# A helical minibinder on a DUF1573 domain-containing protein

The surface this binder covers has two parts: a greasy helix near the target's N-terminus, and a patch of loops and strand where prolines and isoleucine sit among charged side chains. The target is a DUF1573 domain-containing protein from Chitinophagaceae, possibly one domain of it, and the binder has 91 residues in three helices. All structures and effects here come from computation, not from experiment.

Target: MKSYVFAISSLLVFSSCLNTTDKEKGLPATAGTTAIVADSTKFTSIEWIDSSKSLGSIDEGQVLKINYRFKNTGTKPLIIEKVQPGCGCTVADYPKEPIAPGQEAEIKAEFDSHGKGNNELTKKNITVYANTATHGYTLWFDVTVKKPQS

Starting binder: HHLKNFLKTLVNIQYLISKRIVAKILKKLKSEESKRTVLKLEDILDAYFGLLLLKIEKGASEERIEKTIKKIIETKKAIQKVAKEDKKNNQ

Structure prediction before any mutation:
Amino acid sequence: MKSYVFAISSLLVFSSCLNTTDKEKGLPATAGTTAIVADSTKFTSIEWIDSSKSLGSIDEGQVLKINYRFKNTGTKPLIIEKVQPGCGCTVADYPKEPIAPGQEAEIKAEFDSHGKGNNELTKKNITVYANTATHGYTLWFDVTVKKPQS
Amino acid sequence: HHLKNFLKTLVNIQYLISKRIVAKILKKLKSEESKRTVLKLEDILDAYFGLLLLKIEKGASEERIEKTIKKIIETKKAIQKVAKEDKKNNQ
């Protein structure tokens, strides 16, 4: 029971400027009614054009750029709420504004291989959260980072 | 469990109120451009409410929930701004 309970209540701040004389319908009752409430019609869908990449072998010290393209295939705006990189990579950019139905966008990640040379094939992930029924998606890449010459 | 259901109920009440208010705004708008803009903003508002419900169901952090609440408030303010400008420009 935290501050966001209070913040949710403050969502009523829509406007007193809606002409006070004509509205008073505060709400009668409350209890929720609510078939609309559980309704997934507020969600959209994603099609991932790119969801995995193989980067091959690289020498330690390179910084690689990796792009994952996707499309909003539903009928509501697509919101990328959070992109969480796994260890060793960073998210360089992702869309912060809602993506309209039918539009494409991309998530841009970087992998900095400094200090990662171990001559082994390694798989890394990036988790994306969105307003879809699935909610979370895993993007992948694999790479072998060669050890520096001794 | 009981806190999640309470919060979801509260959010859904706020959503229904918001939809009713937007419907009244749309009925009063004079400009077709303003109507189209408010309809697009309403779709965005719906999407943020859906995301908020999903985060509550999945137990997202307080910070992530508050970020979505801020977006809902910003979207509501954008709708109000369009309505005020429409009223002023199209008396």

At the start, binder helices 1 and 3 lie against target Y4, I8, L11 and F14, while helix 2 covers target K76, P77, I79 and P98. Every swap is in the binder, and each trial is compared with the best design so far.

## Trial 1: Q14->H + G50->Y + A60->W

Q14->H + G50->Y + A60->W in the binder strengthens predicted binding. In helix 1, H14 stays against target L11 and L12 but lacks the glutamine's backbone hydrogen bond. In helix 2, where glycine offered little, Y50 lies on target I36 and I79 and hydrogen-bonds to E81. Loop residue W60 newly reaches target K96.

The binder shifts, and helix 1 lets go of target F14. The added aromatic surface plausibly outweighs that loss, though no single swap can be credited. All three carry forward.

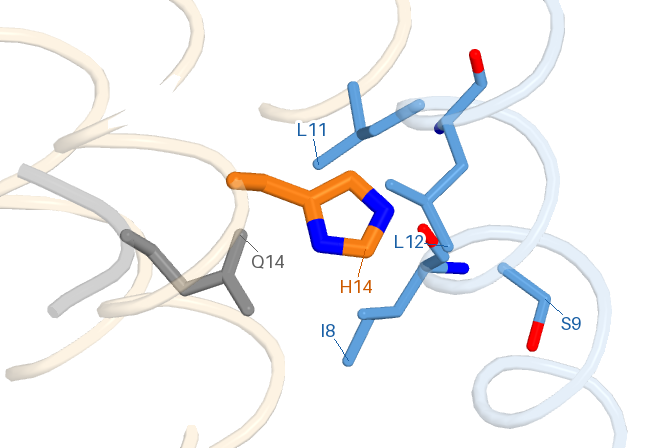
Q14->H beside target I8, S9, L11 and L12, with the old side chain gray, the new one orange and target residues blue. Only one of the repeated predictions is pictured each time, with dashes for its possible hydrogen bonds; only those that persist from model to model count as bonds in the text.

## Trial 2: L10->M + I21->L + K71->A

Due to L10->M + I21->L + K71->A, the modelled interaction is badly undermined. M10 in helix 1 keeps target I8 and adds L12, position 21 loses a marginal touch, and position 71 stays off the target. Binder D43 also nestles less closely against target K76. These small changes hardly explain so large a drop.

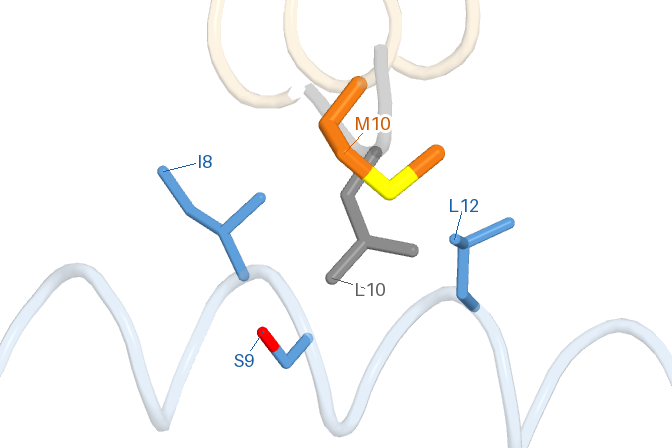
L10->M with target I8, S9 and L12.

## Trial 3: D43->Q + K71->Y + K76->I

Predicted binding after D43->Q + K71->Y + K76->I is much weaker, and the binder cannot be placed reliably. D43 in helix 2 rests on target P77 and forms a salt bridge with target K76, which neutral glutamine cannot do. The binder's own K71 and K76, in helix 3, have little or no contact to lose, so the missing charge is one suspect.

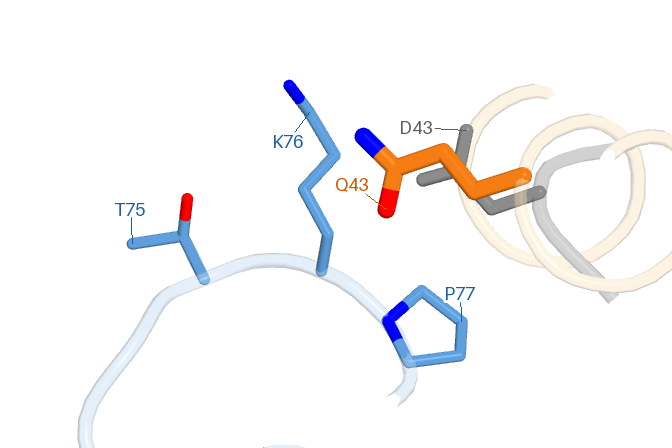
D43->Q with target T75, K76 and P77.

## Trial 4: R20->E + L51->F + K58->E

R20->E + L51->F + K58->E greatly weakens predicted binding. Reversing the charge at position 20 removes a salt bridge to target E24. F51 leaves target P98 for I79, E81, A130 and N131, and E58 trades a hydrogen bond to the target's E81 backbone for one to H135. The binder moves, pulling its A47 and Y48 off target P98, and the new contacts apparently fail to compensate.

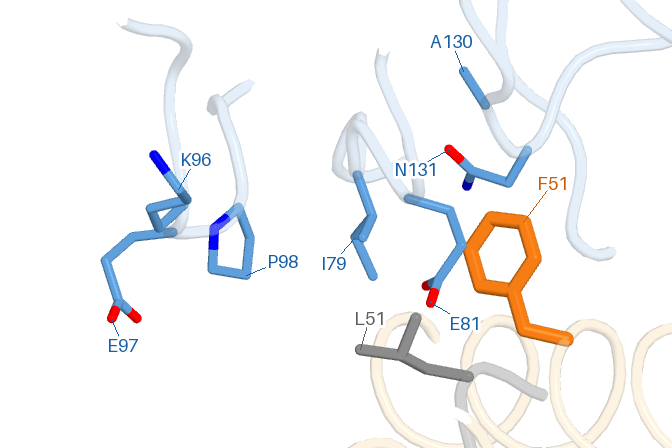
L51->F with target I79, E81, P98, A130 and N131.

## Trial 5: L7->F + L10->F + K58->I

Due to L7->F + L10->F + K58->I, the computed interaction is severely undermined, leaving no trustworthy arrangement. Binder L7 fits against target Y4, V5 and I8, and L10 also meets I8. Rigid rings may be too bulky between these helices, and isoleucine at 58 has no side-chain donor for the target's E81 backbone.

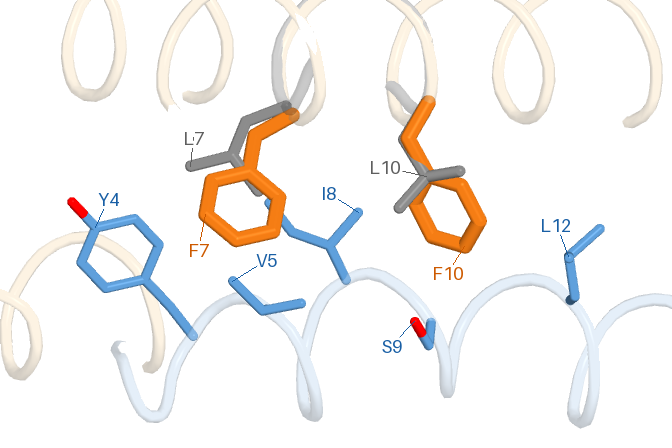
L7->F + L10->F, laid onto the earlier design's pose, with target Y4, V5, I8, S9 and L12.

## Trial 6: D43->E + A47->L + L54->A

Expected binding after D43->E + A47->L + L54->A is far weaker, with the binder's position uncertain. Binder A47 sits close against target P77, I79 and P98, where leucine may not fit. E43 keeps the charge but lengthens its reach, and A54 removes most of a side chain that leans on target E81.

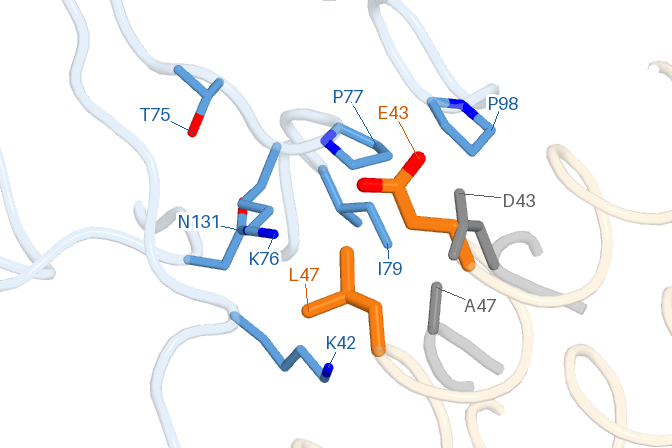
A47->L + D43->E with target K76, P77, I79 and P98.

## Trial 7: N12->Q + R20->I + D46->E

N12->Q + R20->I + D46->E weakens predicted binding. Q12 loses the asparagine's contact with target I36, and binder Y50 slips off that residue too. I20 exchanges the salt bridge to target E24 for a nonpolar contact with L27, while E46 still meets target K42. The losses at I36 and E24 are plausible causes.

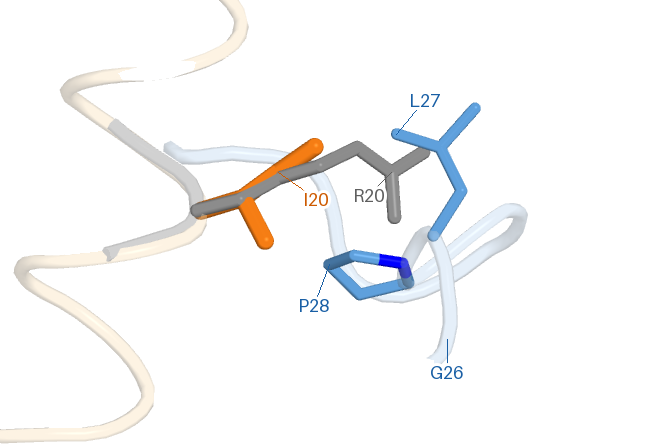
R20->I with target G26, L27 and P28, the old binder laid onto the new pose.

## Trial 8: H14->E + D43->P + Q80->L

Due to H14->E + D43->P + Q80->L, the predicted interaction is heavily undermined, and no dependable complex emerges. E14 would put a charge against target L11 and L12. Proline removes the salt bridge at 43 and probably distorts helix 2. Binder Q80 only grazes target C17.

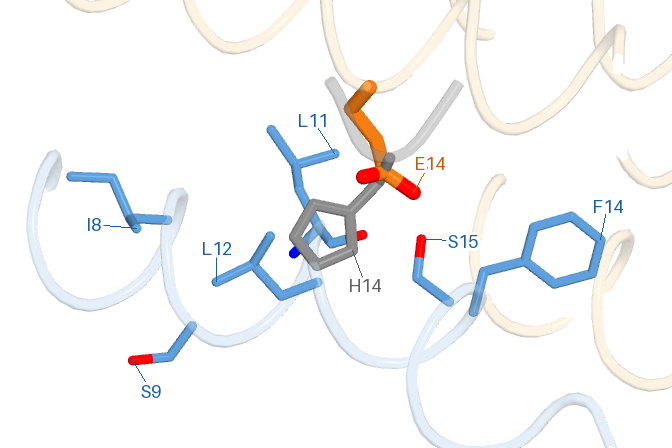
H14->E with target I8, L11, L12 and F14.

## Trial 9: H14->I + D43->Q + I44->V

Modelled binding after H14->I + D43->Q + I44->V is much weaker, without a settled placement. Isoleucine should suit target L11 and L12 chemically, though its branched shape differs from histidine's flat ring. Binder I44 hardly reaches target P77. Q43 again gives up the salt bridge, so position 14 cannot be judged alone.

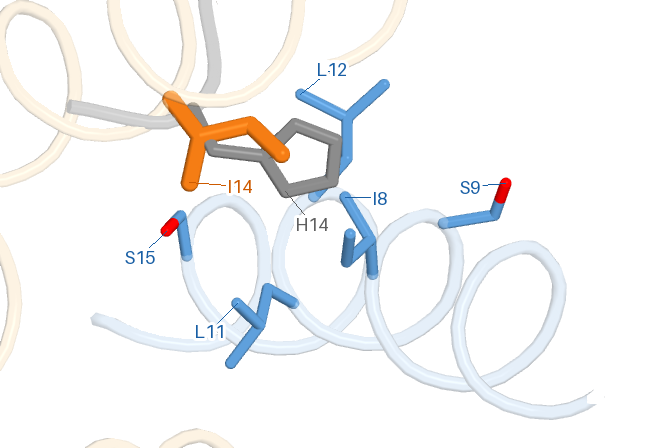
H14->I with target I8, L11, L12 and S15.

## Trial 10: I17->L + A47->L + K77->Y

I17->L + A47->L + K77->Y sharply weakens predicted binding and leaves the docking in doubt. Binder I17 just brushes target L12, and binder K77 has no lasting partner. That points toward L47 crowding the target's prolines, this time with D43 intact.

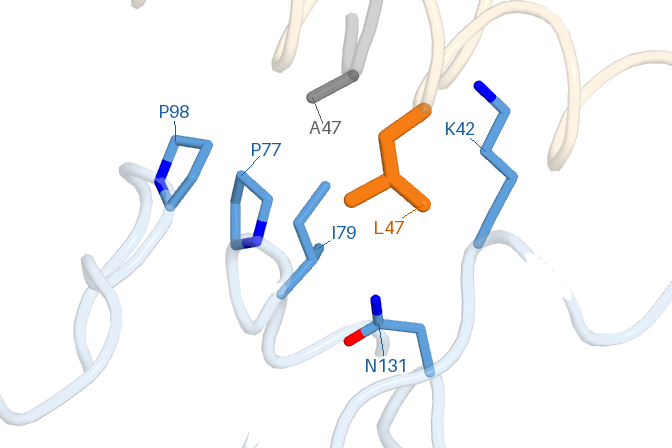
A47->L with target P77, I79 and P98.

## Trial 11: N12->Q + D43->N + Q80->K

Due to N12->Q + D43->N + Q80->K, the expected interaction is greatly undermined, with no reliable fit. Asparagine has nearly aspartate's shape but no charge, which hints that target K76 favors an acid. However, the swap at 12 may again cost the contact with target I36. Position 80 is peripheral.

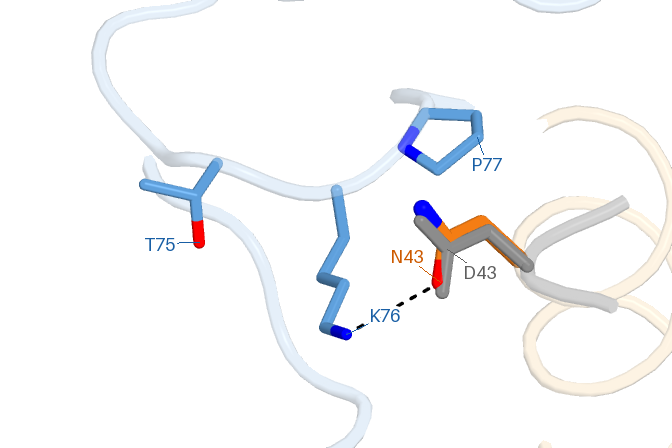
D43->N with target T75, K76 and P77.

## Trial 12: A47->L + Y50->W + E62->N

Predicted binding after A47->L + Y50->W + E62->N is far weaker, and the arrangement is unresolved. Besides enlarging position 47, this trial replaces the tyrosine that bonds to target E81 with a wider ring. It also shortens and neutralizes E62 in helix 3, which hydrogen-bonds to target S3 and touches Y4. Any of these could matter.

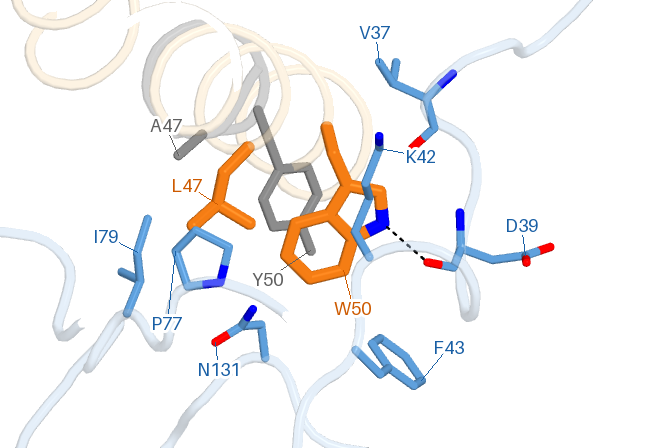
Y50->W + A47->L with target V37, K42, P77 and I79.

## Trial 13: L3->K + L51->M + I73->M

L3->K + L51->M + I73->M greatly weakens computed binding. K3 loses leucine's hold on target V5 and brings a like charge toward target K2. M73 keeps target L11 and adds V13. M51 moves from target P98 to I79, so both replacements tried at 51 abandon that proline, perhaps at a cost.

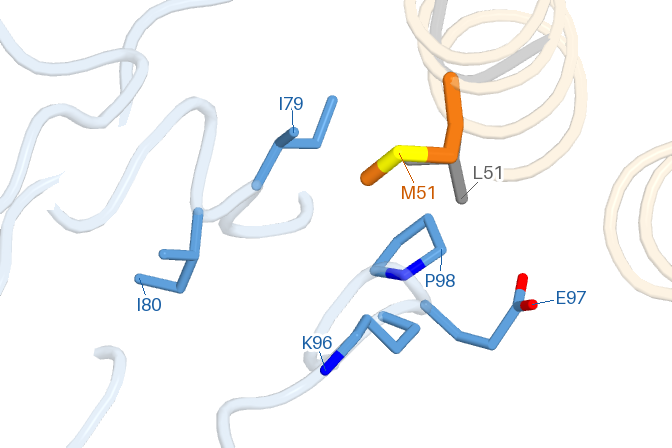
L51->M with target I79, I80, K96, E97 and P98.

## Trial 14: H14->E + R20->I + Y50->F

Due to H14->E + R20->I + Y50->F, the modelled interaction is badly undermined, and no placement is convincing. F50 lacks the hydroxyl that bonds to target E81, I20 cannot pair with target E24, and E14 brings charge to the target's leucines. Their separate costs are unknown.

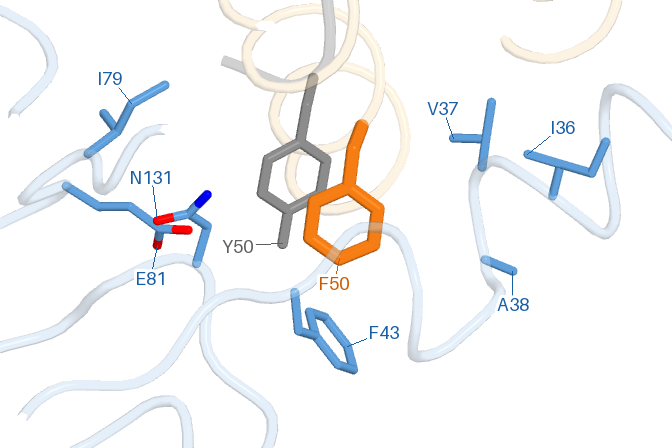
Y50->F with target I36, V37, I79 and E81.

## Trial 15: L16->R + K55->Q + T75->I

Predicted binding after L16->R + K55->Q + T75->I is stronger. R16 in helix 1 contacts target L27, whereas leucine touched T33. Q55 gives up a salt bridge to target E97, but binder K67 takes it over. Binder R64 now meets target K96, and binder T9 meets target A29. I75 stays off the target, so the gain may be partly indirect. All three swaps carry forward.

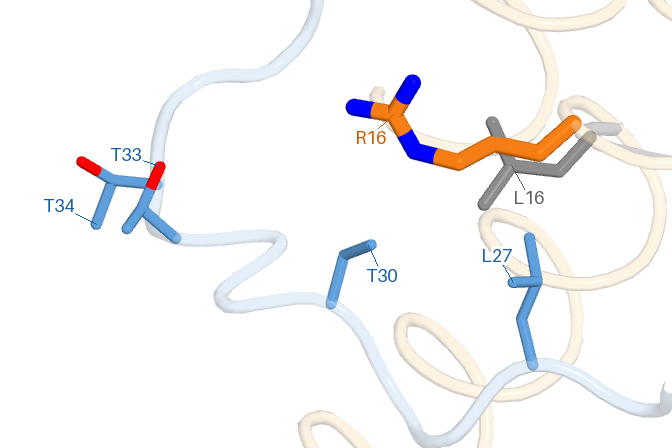
L16->R with target L27, T30, T33 and T34.

## Trial 16: N12->T + I56->L + K58->Q

N12->T + I56->L + K58->Q strengthens predicted binding. L56 in helix 2 settles against target Y4 and I8, where isoleucine only skimmed I8. Q58 hydrogen-bonds to the target's E81 backbone, replacing a lysine that by now merely grazes the like-charged target K82. These gains probably outweigh a looser touch on target G32 at position 12 and the loss of binder T9's contact. The swaps are kept.

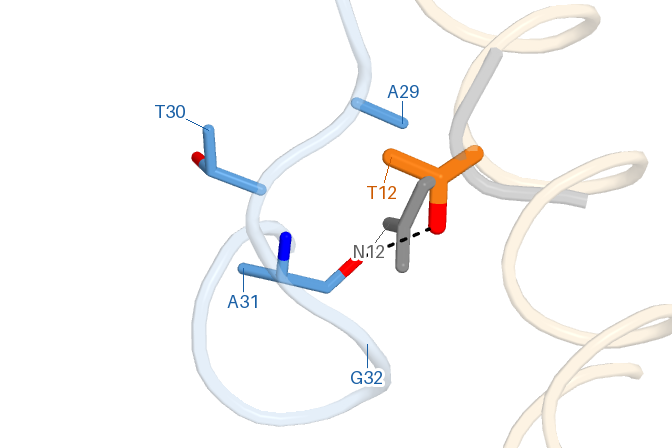
N12->T with target A29, T30, A31 and G32.

## The resulting design

The best design overall combines trials 1, 15 and 16. It is predicted to bind far better than the start, with a confidently modelled interface.

Final binder: HHLKNFLKTLVTIHYRISKRIVAKILKKLKSEESKRTVLKLEDILDAYFYLLLLQLEQGWSEERIEKTIKKIIEIKKAIQKVAKEDKKNNQ

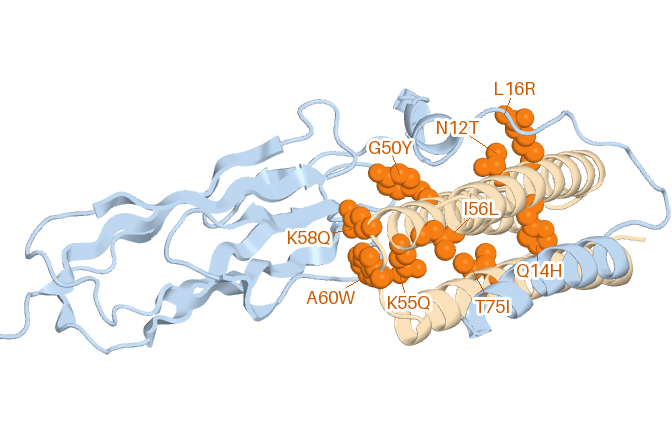
The final complex, with the target pale blue, the binder pale orange and side chains that differ from the start as orange spheres.

## What this target wants

Because swaps come in groups, these preferences are inferences. On the target's N-terminal helix, the predictions favor aliphatic side chains at binder positions 7, 10, 11, 56, 65, 69, 72 and 73, covering target Y4, I8 and L11. Binder H14 joins them at target L11, and binder E66 hydrogen-bonds to target S3.

Along helix 2, they favor aspartate at 43 for target K76, a small alanine at 47 against target P77 and P98, and tyrosine at 50 to cover target I36 and I79 while bonding to E81. Around the edge, the favored design places binder R20 at the target's K25 backbone, Q58 at its E81 backbone, W60 at its K96 and K67 at its E97.

The predictions argue against replacing binder H14, D43, Y50 or L51, enlarging A47, putting rings at 7 and 10, or removing the positive charge at 20.